# Mutating a nanobody against aspartate 1-decarboxylase

Target, bacterial aspartate 1-decarboxylase: MQRIICKSKLHGLHVTGKNLEYEGSITIDEDLLLASDILPNEMVQVINLNSGVRFETYIIKGERGSGVVYLNGGAARLGEVGDELIVMSSALMDTVDARNYTTRKIIVGPDNRVRE

Starting nanobody, numbered sequentially rather than by an antibody scheme: EVQLLESGGGEVQPGGSLRLSCAASGFTFRDGINSWYRQAPGKQREWVSTISFSDRITYAESVKGRFTISRDNAKNTLYLQMSSLRAEDTAVYYCAKIGAEPRNGDGDYTLRRYWGQGTLVTVKP

Predicted starting complex, target first:
């Protein structure tokens, strides 16, 4: 039996920009993607803590170390600069593997950047 | 105490090879994002290669096909195998790690970047 498991969660992200001319997506700093095991083009669930809106979209890789979090295309209508987001990724796992898996929960530092 | 210590730098002829090592203490390479960066004289530090905790490997375009990143979890060591070296590869090479560190024991993690002191690679003209 396979289960849909929350693979990772990025907490504390703040929207840094919006780009209405792109396809609906979310751009996130590559350091954060690697830390949370999220691939470019991976489908993720996004929760806007300011509005309560919840949506799904795919990942575009952002500049490493920039702290970029952009809402693109249709997703740009679902938040404003400064809004706080949670981003969640999922995986399919057999029950045996799922019992031993712990969700990777990452809380981001100030300005969406890794602490030095 | 978290420490990263690079070794294996030196002088080499164009077309030559070197293997850089980075030993870690205070944490393991298994649980983080492990990278090599380099800084040529008068230039900004630039990213070279990364291997993530899930074994995803990426390279800067300028080194793709010539450099190979790897890690040995048993020895807690990160490697950069450099081949077909060119004069523009001359730089101080830094090991870097983004570690996921527990916050208050709640199963939540924060991220912190650590740097080594660097090892010099010189490719002769």
């Amino acid at each position: 039996m396979q289960r849909i498991i929350c693979k990772s969660k990025l907490h504390g992200l703040h929207v840094t920009g919006k780009n209405l001319e792109y396809e609906g997506s979310i751009t996130i700093d590559e350091d954060l993607l690697l830390a949370s095991d999220i691939l470019p083009n991976e489908m993720v669930q996004v929760i806007n803590l300011n509005s309560g809106v919840r949506f799904e979209t795919y990942i575009i890789k952002g500049e490493r170390g920039s702290g970029v979090v952009y809402l693109n295309g249709g997703a740009a209508r679902l938040g404003e600069v400064g809004d706080e987001l949670i981003v969640m990724s999922s995986a399919l796992m057999d029950t045996v593997d799922a019992r031993n898996y712990t969700t990777r929960k990452i809380i981001v530092g100030p300005d969406n950047r890794v602490r030095e | 105490e978290v420490q990263l210590l690079e070794s294996g730098g030196g002088e080499v002829q164009p077309g030559g090879s070197l293997r850089l090592s980075c030993a870690a203490s205070g944490f393991t390479f298994r649980d983080g994002i492990n990278s090599w960066y380099r800084q040529a004289p008068g230039k900004q530090r630039e990213w070279v290669s990364t291997i993530s905790f899930s074994d995803r490997i990426t390279y800067a375009e300028s080194v793709k096909g010539r450099f190979t990143i790897s890690r040995d979890n048993a020895k807690n060591t990160l490697y950069l195998q450099m081949s077909s070296l060119r004069a523009e590869d001359t730089a101080v090479y830094y090991c870097a790690k983004i570690g996921a560190e527990p916050r208050n024991g709640d199963g939540d993690y924060t991220l912190r970047r650590y740097w080594g002191q660097g090892t010099l690679v010189t490719v002769k003209p």

All structures and changes in binding below were predictions, not measurements.

## Step 1: Phe53Gly and Arg113Tyr

Phe53Gly in CDR2 and Arg113Tyr in CDR3 were together predicted to weaken binding greatly. In the starting nanobody, Phe53 lay against target Asp37 and Arg104. Binder Arg113 formed salt bridges with target Asp31 and Glu116, touched Val114, and shared a backbone hydrogen bond with Arg115. The variant could not be placed reliably, and the cost of losing the ring could not be separated from that of losing the charge. The starting design remained the current lead.

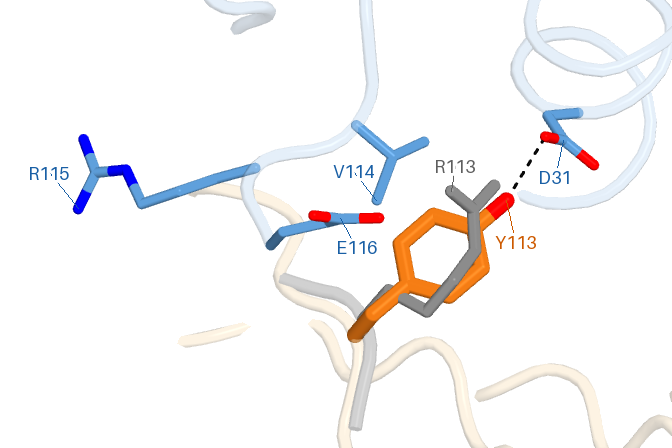
Arg113Tyr, with the old side chain in gray, the new one in orange, and target Asp31, Val114, Arg115 and Glu116 in blue. Each close-up shows one of several predicted models, with close polar atoms joined by dashes; a bond that most other predictions lack is treated as absent in the text.

## Step 2: Asp31Tyr

The calculation strongly disfavored Asp31Tyr in the binder's CDR1. The aspartate had only grazed target Arg104, and the tyrosine variant had no dependable binding geometry. So marginal a contact did not explain an effect this large.

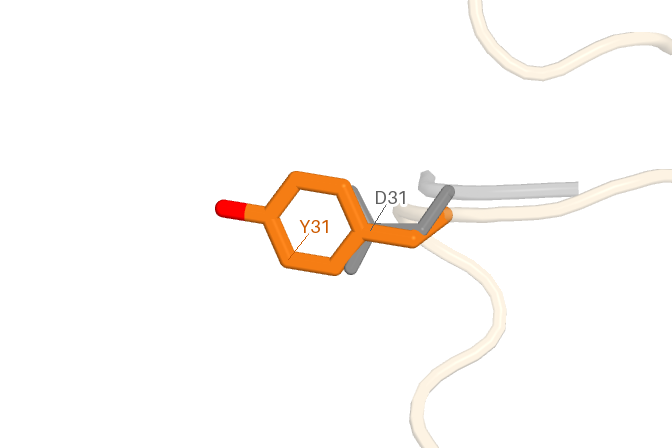
Binder mutation Asp31Tyr, with no target residue near enough to be drawn.

## Step 3: Arg103Glu

Arg103Glu in CDR3 left predicted binding about the same and was not kept. The arginine had rested on target Ile107, whereas the glutamate made no lasting contact with the target. Neither that contact nor the positive charge appeared to contribute much.

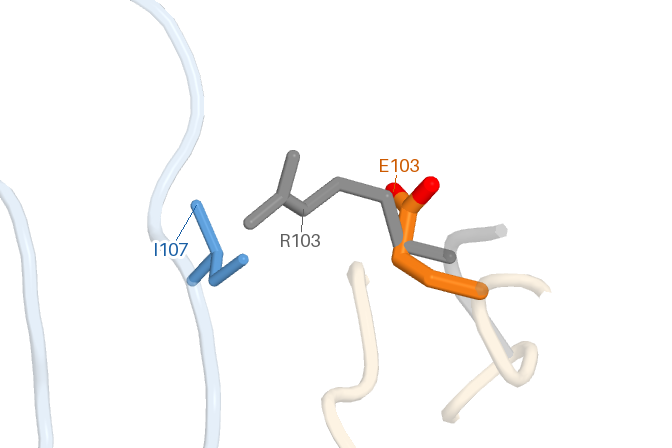
Arg103Glu beside target Ile107.

## Step 4: Ile33Val and Thr58His

Combining Ile33Val in CDR1 with Thr58His in CDR2 was predicted to weaken binding. Binder Ile33 had sat against the target's helical residues Leu34 and Ala35, while binder Thr58 only brushed target Glu30 and Arg64. One mutation trimmed a hydrophobic side chain and the other put a larger ring at the edge of the interface. With no trustworthy model of the complex, either could have been responsible.

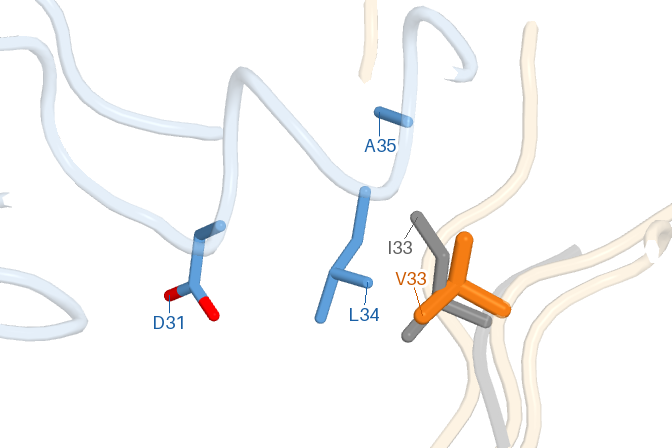
Ile33Val with target Asp31, Leu34 and Ala35.

## Step 5: Leu111Met and Arg112Val

The adjacent CDR3 mutations Leu111Met and Arg112Val were heavily disfavored by the calculation. Binder Leu111 had nestled among target Ala35, Ile106 and Val114, with its backbone hydrogen-bonded to that of Arg115. Binder Arg112 had lain against target Arg115 despite their like charges. The variant's placement was uncertain. Any relief of repulsion was apparently outweighed, perhaps because flexible, unbranched methionine suited the hydrophobic patch less well than leucine, though neither mutation was tested alone.

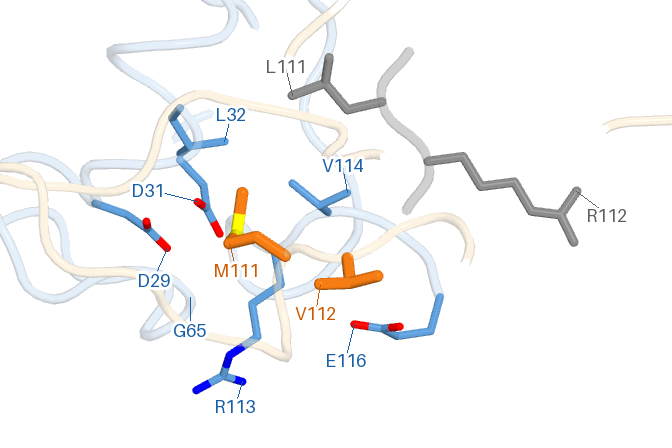
Leu111Met and Arg112Val laid onto the earlier design's pose, with target residues including Asp31, Leu32, Val114 and Glu116.

## Step 6: Arg113Ser

On its own, Arg113Ser in CDR3 was predicted to weaken binding. No reliable complex emerged, but a short, neutral serine could not have reproduced the arginine's salt bridges to target Asp31 and Glu116. This suggested that the acidic pair was best served by a long, positively charged side chain.

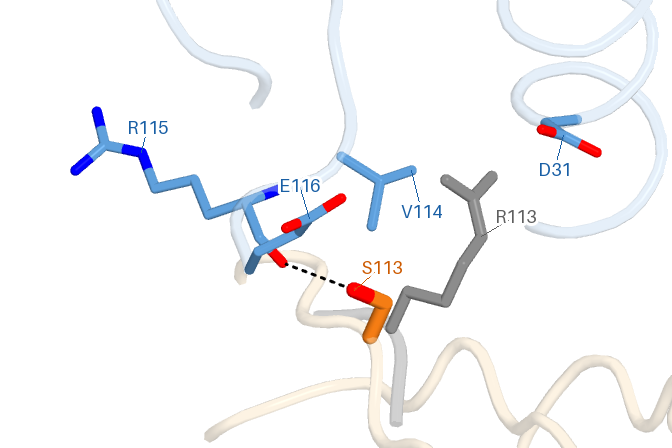
Arg113Ser with target Asp31, Val114, Arg115 and Glu116.

## Step 7: Asp31Glu and Leu111Glu

Predicted binding weakened sharply with Asp31Glu in CDR1 and Leu111Glu in CDR3. The first mutation lengthened a side chain that had scarcely reached target Arg104. The second put a charge where leucine had met target Ala35, Ile106 and Val114. Burying a carboxylate among nonpolar groups is usually costly, but the variant's contacts could not be established, and step 2 had shown that binder position 31 could also be sensitive.

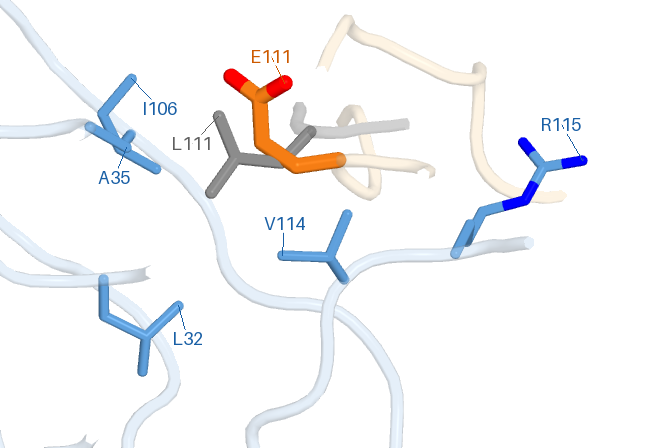
Leu111Glu superimposed on the earlier design's pose, with target Leu32, Ala35, Ile106, Val114 and Arg115.

## Step 8: Leu111Trp

Leu111Trp in CDR3 was strongly disfavored by the calculation, and no convincing bound arrangement was found. This single mutation showed that position 111 mattered in its own right. Since tryptophan is also hydrophobic, the patch formed by target Ala35, Ile106 and Val114 probably selected for size and shape too, accepting leucine but not a broad, rigid indole.

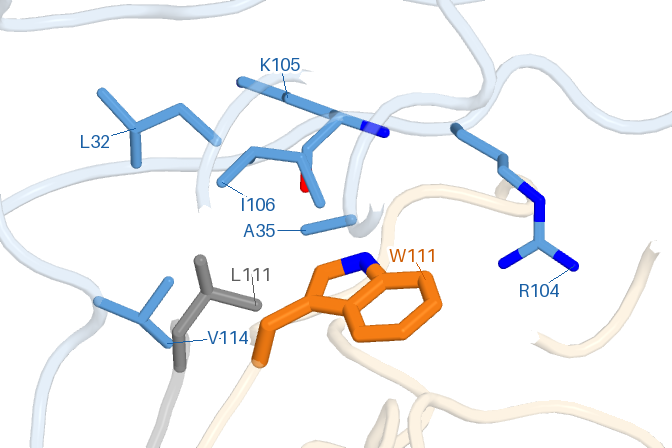
Leu111Trp among target Leu32, Ala35, Arg104, Lys105, Ile106 and Val114.

## Step 9: Arg103Ala and Leu111Gly

Arg103Ala and Leu111Gly, both in CDR3, were predicted to weaken binding substantially. The original residues had touched target Ile107 and the hydrophobic patch, respectively, and the variant had no well-defined position on the target. Given the tolerance at binder position 103 in step 3, glycine was the likelier cause. It removed the leucine side chain and may have loosened the backbone that paired with target Arg115.

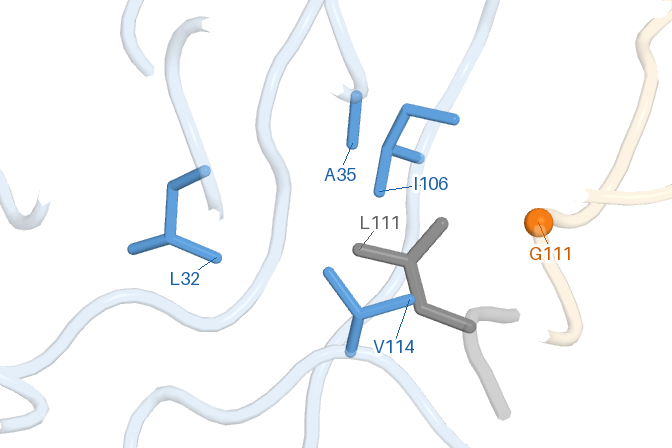
Leu111Gly with target Leu32, Ala35, Ile106 and Val114.

## Step 10: Arg103Asp and Leu111Gln

The calculation disfavored the CDR3 pair Arg103Asp and Leu111Gln by a wide margin. The new contacts were too uncertain to read. An acidic residue at binder position 103 had already been tolerated despite losing touch with target Ile107, so suspicion fell on glutamine, which is close to leucine in size but would present a polar amide to the nonpolar patch. The current lead was still the starting design.

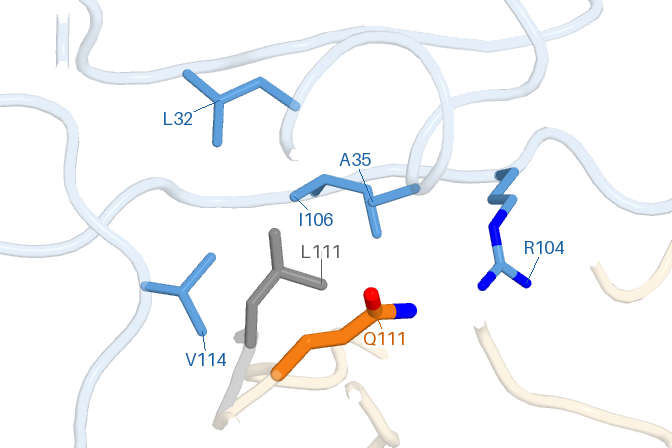
Leu111Gln overlaid on the earlier design's pose, with target Leu32, Ala35, Arg104, Ile106 and Val114.

## Step 11: Ala100Phe and Pro102Leu

Ala100Phe and Pro102Leu, both in CDR3, were predicted to strengthen binding greatly. The alanine had only skimmed target Arg104 and Ile106, whereas the phenylalanine settled against Ala35 and Arg104. Its ring plausibly filled unused space, since an aromatic face suits both a methyl group and an arginine side chain. Neither proline nor leucine at binder position 102 held a steady target contact, although replacing proline could have helped by changing the loop's flexibility. Both mutations entered the current lead.

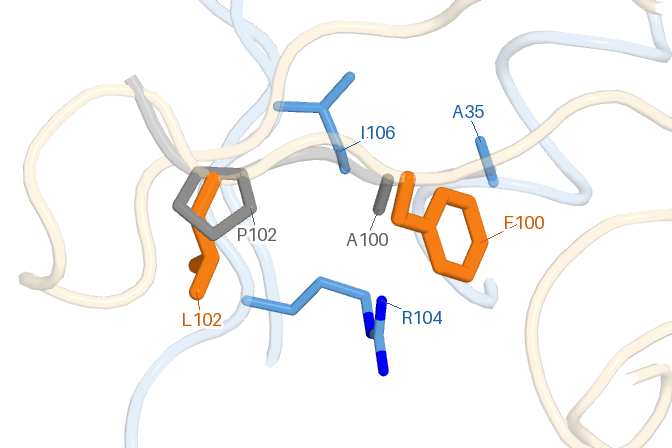
Ala100Phe and Pro102Leu with target Ala35, Arg104 and Ile106.

## Step 12: Ser54Phe

Ser54Phe in CDR2 was disfavored by the calculation and was set aside. The serine had hydrogen-bonded to target Asp37, while the phenylalanine simply leaned on it. Nearby, binder Phe53 lost its contact with that aspartate, and binder Arg56 lost a hydrogen bond to the backbone of target Ile38. A second large ring may have crowded this part of the loop.

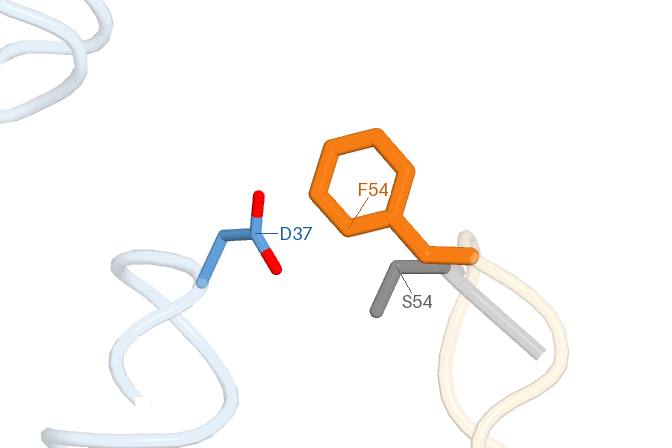
Ser54Phe next to target Asp37.

## Step 13: Phe100Gln and Arg112Asp

Introducing Phe100Gln and Arg112Asp into CDR3 was predicted to weaken binding severely. Glutamine replaced the ring that had covered target Ala35 and Arg104. Aspartate could in principle have turned repulsion from target Arg115 into attraction, but there was no credible complex to show such a pairing. Loss of the ring was a plausible cause, though an unfavorable effect at binder position 112 would also have fit step 5.

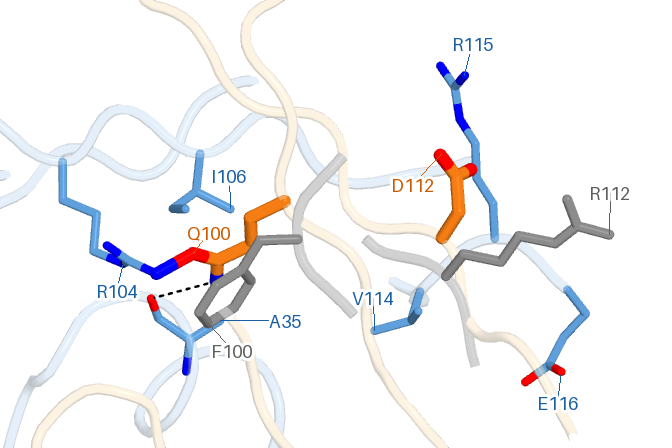
Phe100Gln and Arg112Asp with target Ala35, Arg104, Ile106, Val114, Arg115 and Glu116.

## Step 14: Asp108Trp

The calculation favored Asp108Trp in CDR3, and it joined the current lead. The aspartate had touched target Lys105 and Ile107. Tryptophan kept those contacts and extended across the target's strands to Lys9, His11 and Ile106. Despite the nearby lysines, this surface seemed to reward broad coverage more than negative charge, probably because an indole can lie against isoleucine, histidine and the hydrocarbon portion of lysine.

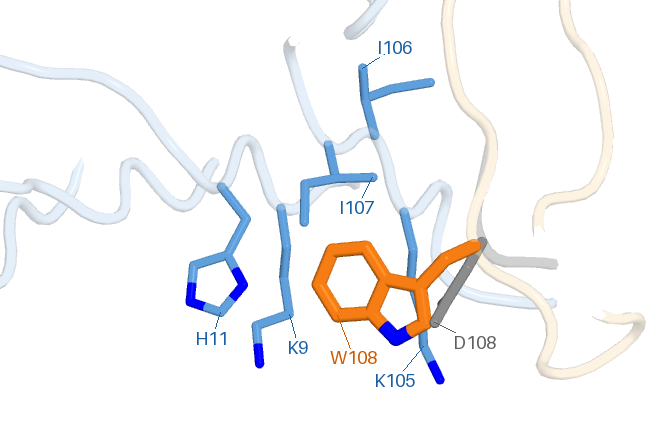
Asp108Trp with target Lys9, His11, Lys105, Ile106 and Ile107.

## Step 15: Phe53Asn and Arg113Phe

Phe53Asn in CDR2 with Arg113Phe in CDR3 was predicted to weaken binding. Binder Phe53 had contacted target Ala35, Asp37 and Arg104, but asparagine kept only a glancing touch on Arg104. Phenylalanine at binder position 113 preserved the contacts with target Val114 and Glu116 and the backbone bond to Arg115, while giving up the salt bridges.

Elsewhere, binder Thr50 gained a hydrogen bond to target Arg64 and binder Phe100 reached target Ile106, while binder Arg56 lost its hold on target Leu34 and Ile38. The gains apparently fell short of the losses, and neither mutation could be singled out.

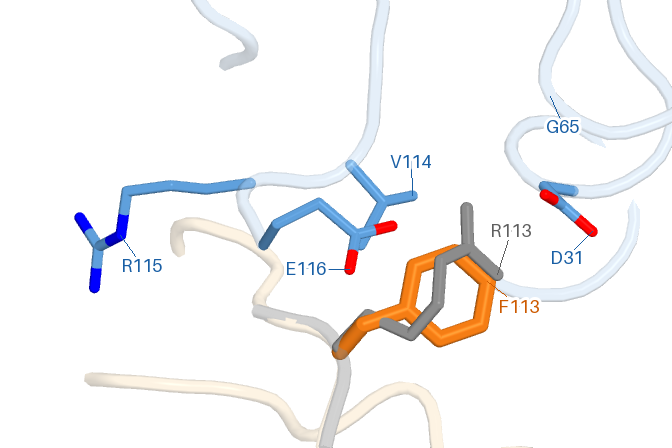
Arg113Phe with target Asp31, Gly65, Val114, Arg115 and Glu116.

## Step 16: Phe29Leu and Ser54Val

Together, Phe29Leu in CDR1 and Ser54Val in CDR2 were predicted to strengthen binding, and both were carried forward. Binder position 29 had no persistent target contact before or after. Binder Ser54 by now only grazed target Asp37, and valine made fuller contact with it. Compact valine may have fit where phenylalanine had not, although an indirect contribution from binder Leu29 remained possible. The bond from binder Arg56 to the target's Ile38 backbone disappeared here too, so its loss alone was unlikely to explain step 12.

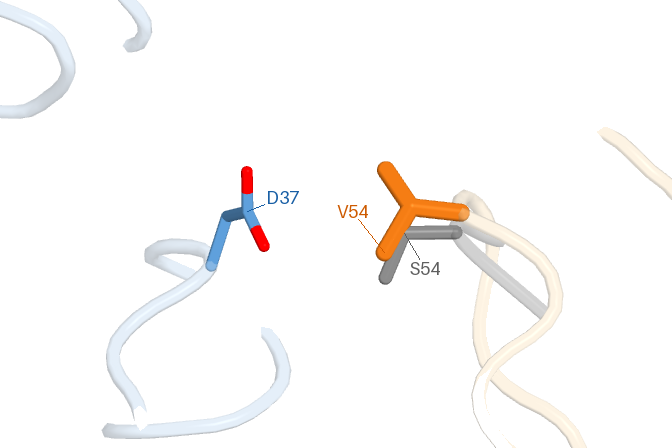
Ser54Val beside target Asp37.

## Step 17: Ile33Val

Ile33Val in CDR1 made little difference to predicted binding, so the current lead kept isoleucine. Valine stayed against target Leu34 but no longer reached Ala35, a contact that seemed dispensable. This pointed toward Thr58His as the liability in step 4, though only tentatively, because the binder had changed in between.

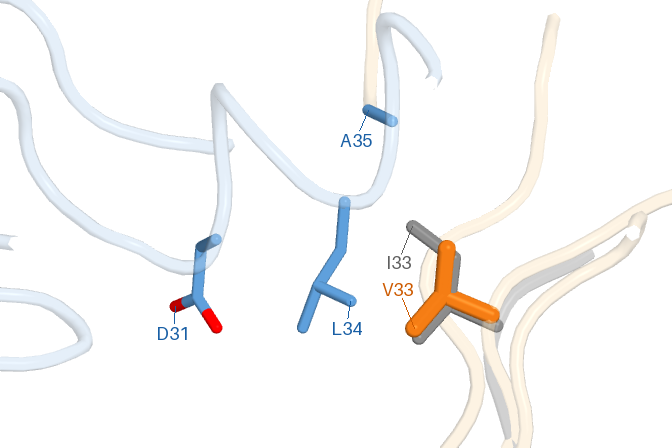
Ile33Val alongside target Asp31, Leu34 and Ala35.

## The resulting design

The best design came from step 16. It carried Phe29Leu, Ser54Val, Ala100Phe, Pro102Leu and Asp108Trp, and the calculation strongly favored it over the start, with a confidently modelled interface.

Final nanobody: EVQLLESGGGEVQPGGSLRLSCAASGFTLRDGINSWYRQAPGKQREWVSTISFVDRITYAESVKGRFTISRDNAKNTLYLQMSSLRAEDTAVYYCAKIGFELRNGDGWYTLRRYWGQGTLVTVKP

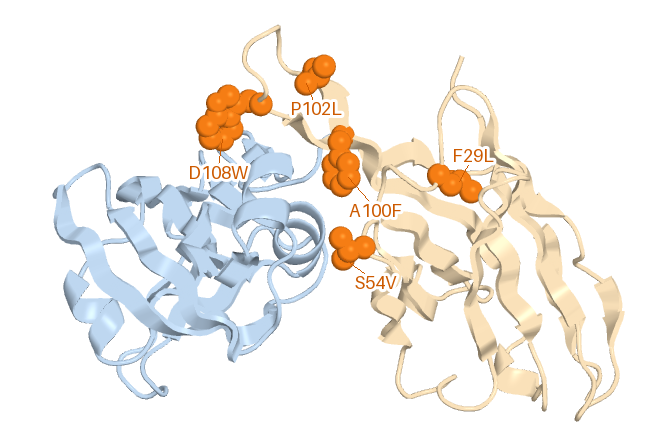
The whole final complex, with the target in pale blue, the binder in pale orange, and side chains that differ from the start as orange spheres.

## What the predictions favored

CDR3 carried most of the modelled interface. Binder Tyr109 paired its backbone with target Lys105 and Ile107, and binder Leu111 and Arg113 did the same with target Arg115. Single mutations supported three side-chain preferences in the binder: a medium-sized, branched leucine at 111 for target Ala35, Ile106 and Val114; a long, positive arginine at 113 for target Asp31 and Glu116; and a broad tryptophan at 108 for the strand surface around target Lys9 and His11.

Paired mutations suggested, less firmly, aromatic rings at binder positions 53 and 100 against target Ala35 and Arg104, and a compact residue at 54 beside target Asp37. Binder position 33 tolerated valine and 103 tolerated glutamate. The final model also held a salt bridge from binder Glu101 to target Arg115, and framework contacts from Trp47 and Trp115 to target Arg64 and Glu116, respectively, none of which was probed.

The predictions argued against large rings at binder positions 31, 54 and 111, and against removing the charge at 113. Every variant that replaced Leu111 was strongly disfavored, as were both paired variants that replaced Arg112, despite its like-charged neighbor. Overall, they favored keeping the binder's Leu111 and Arg113 anchors while extending aromatic contact from elsewhere in CDR3.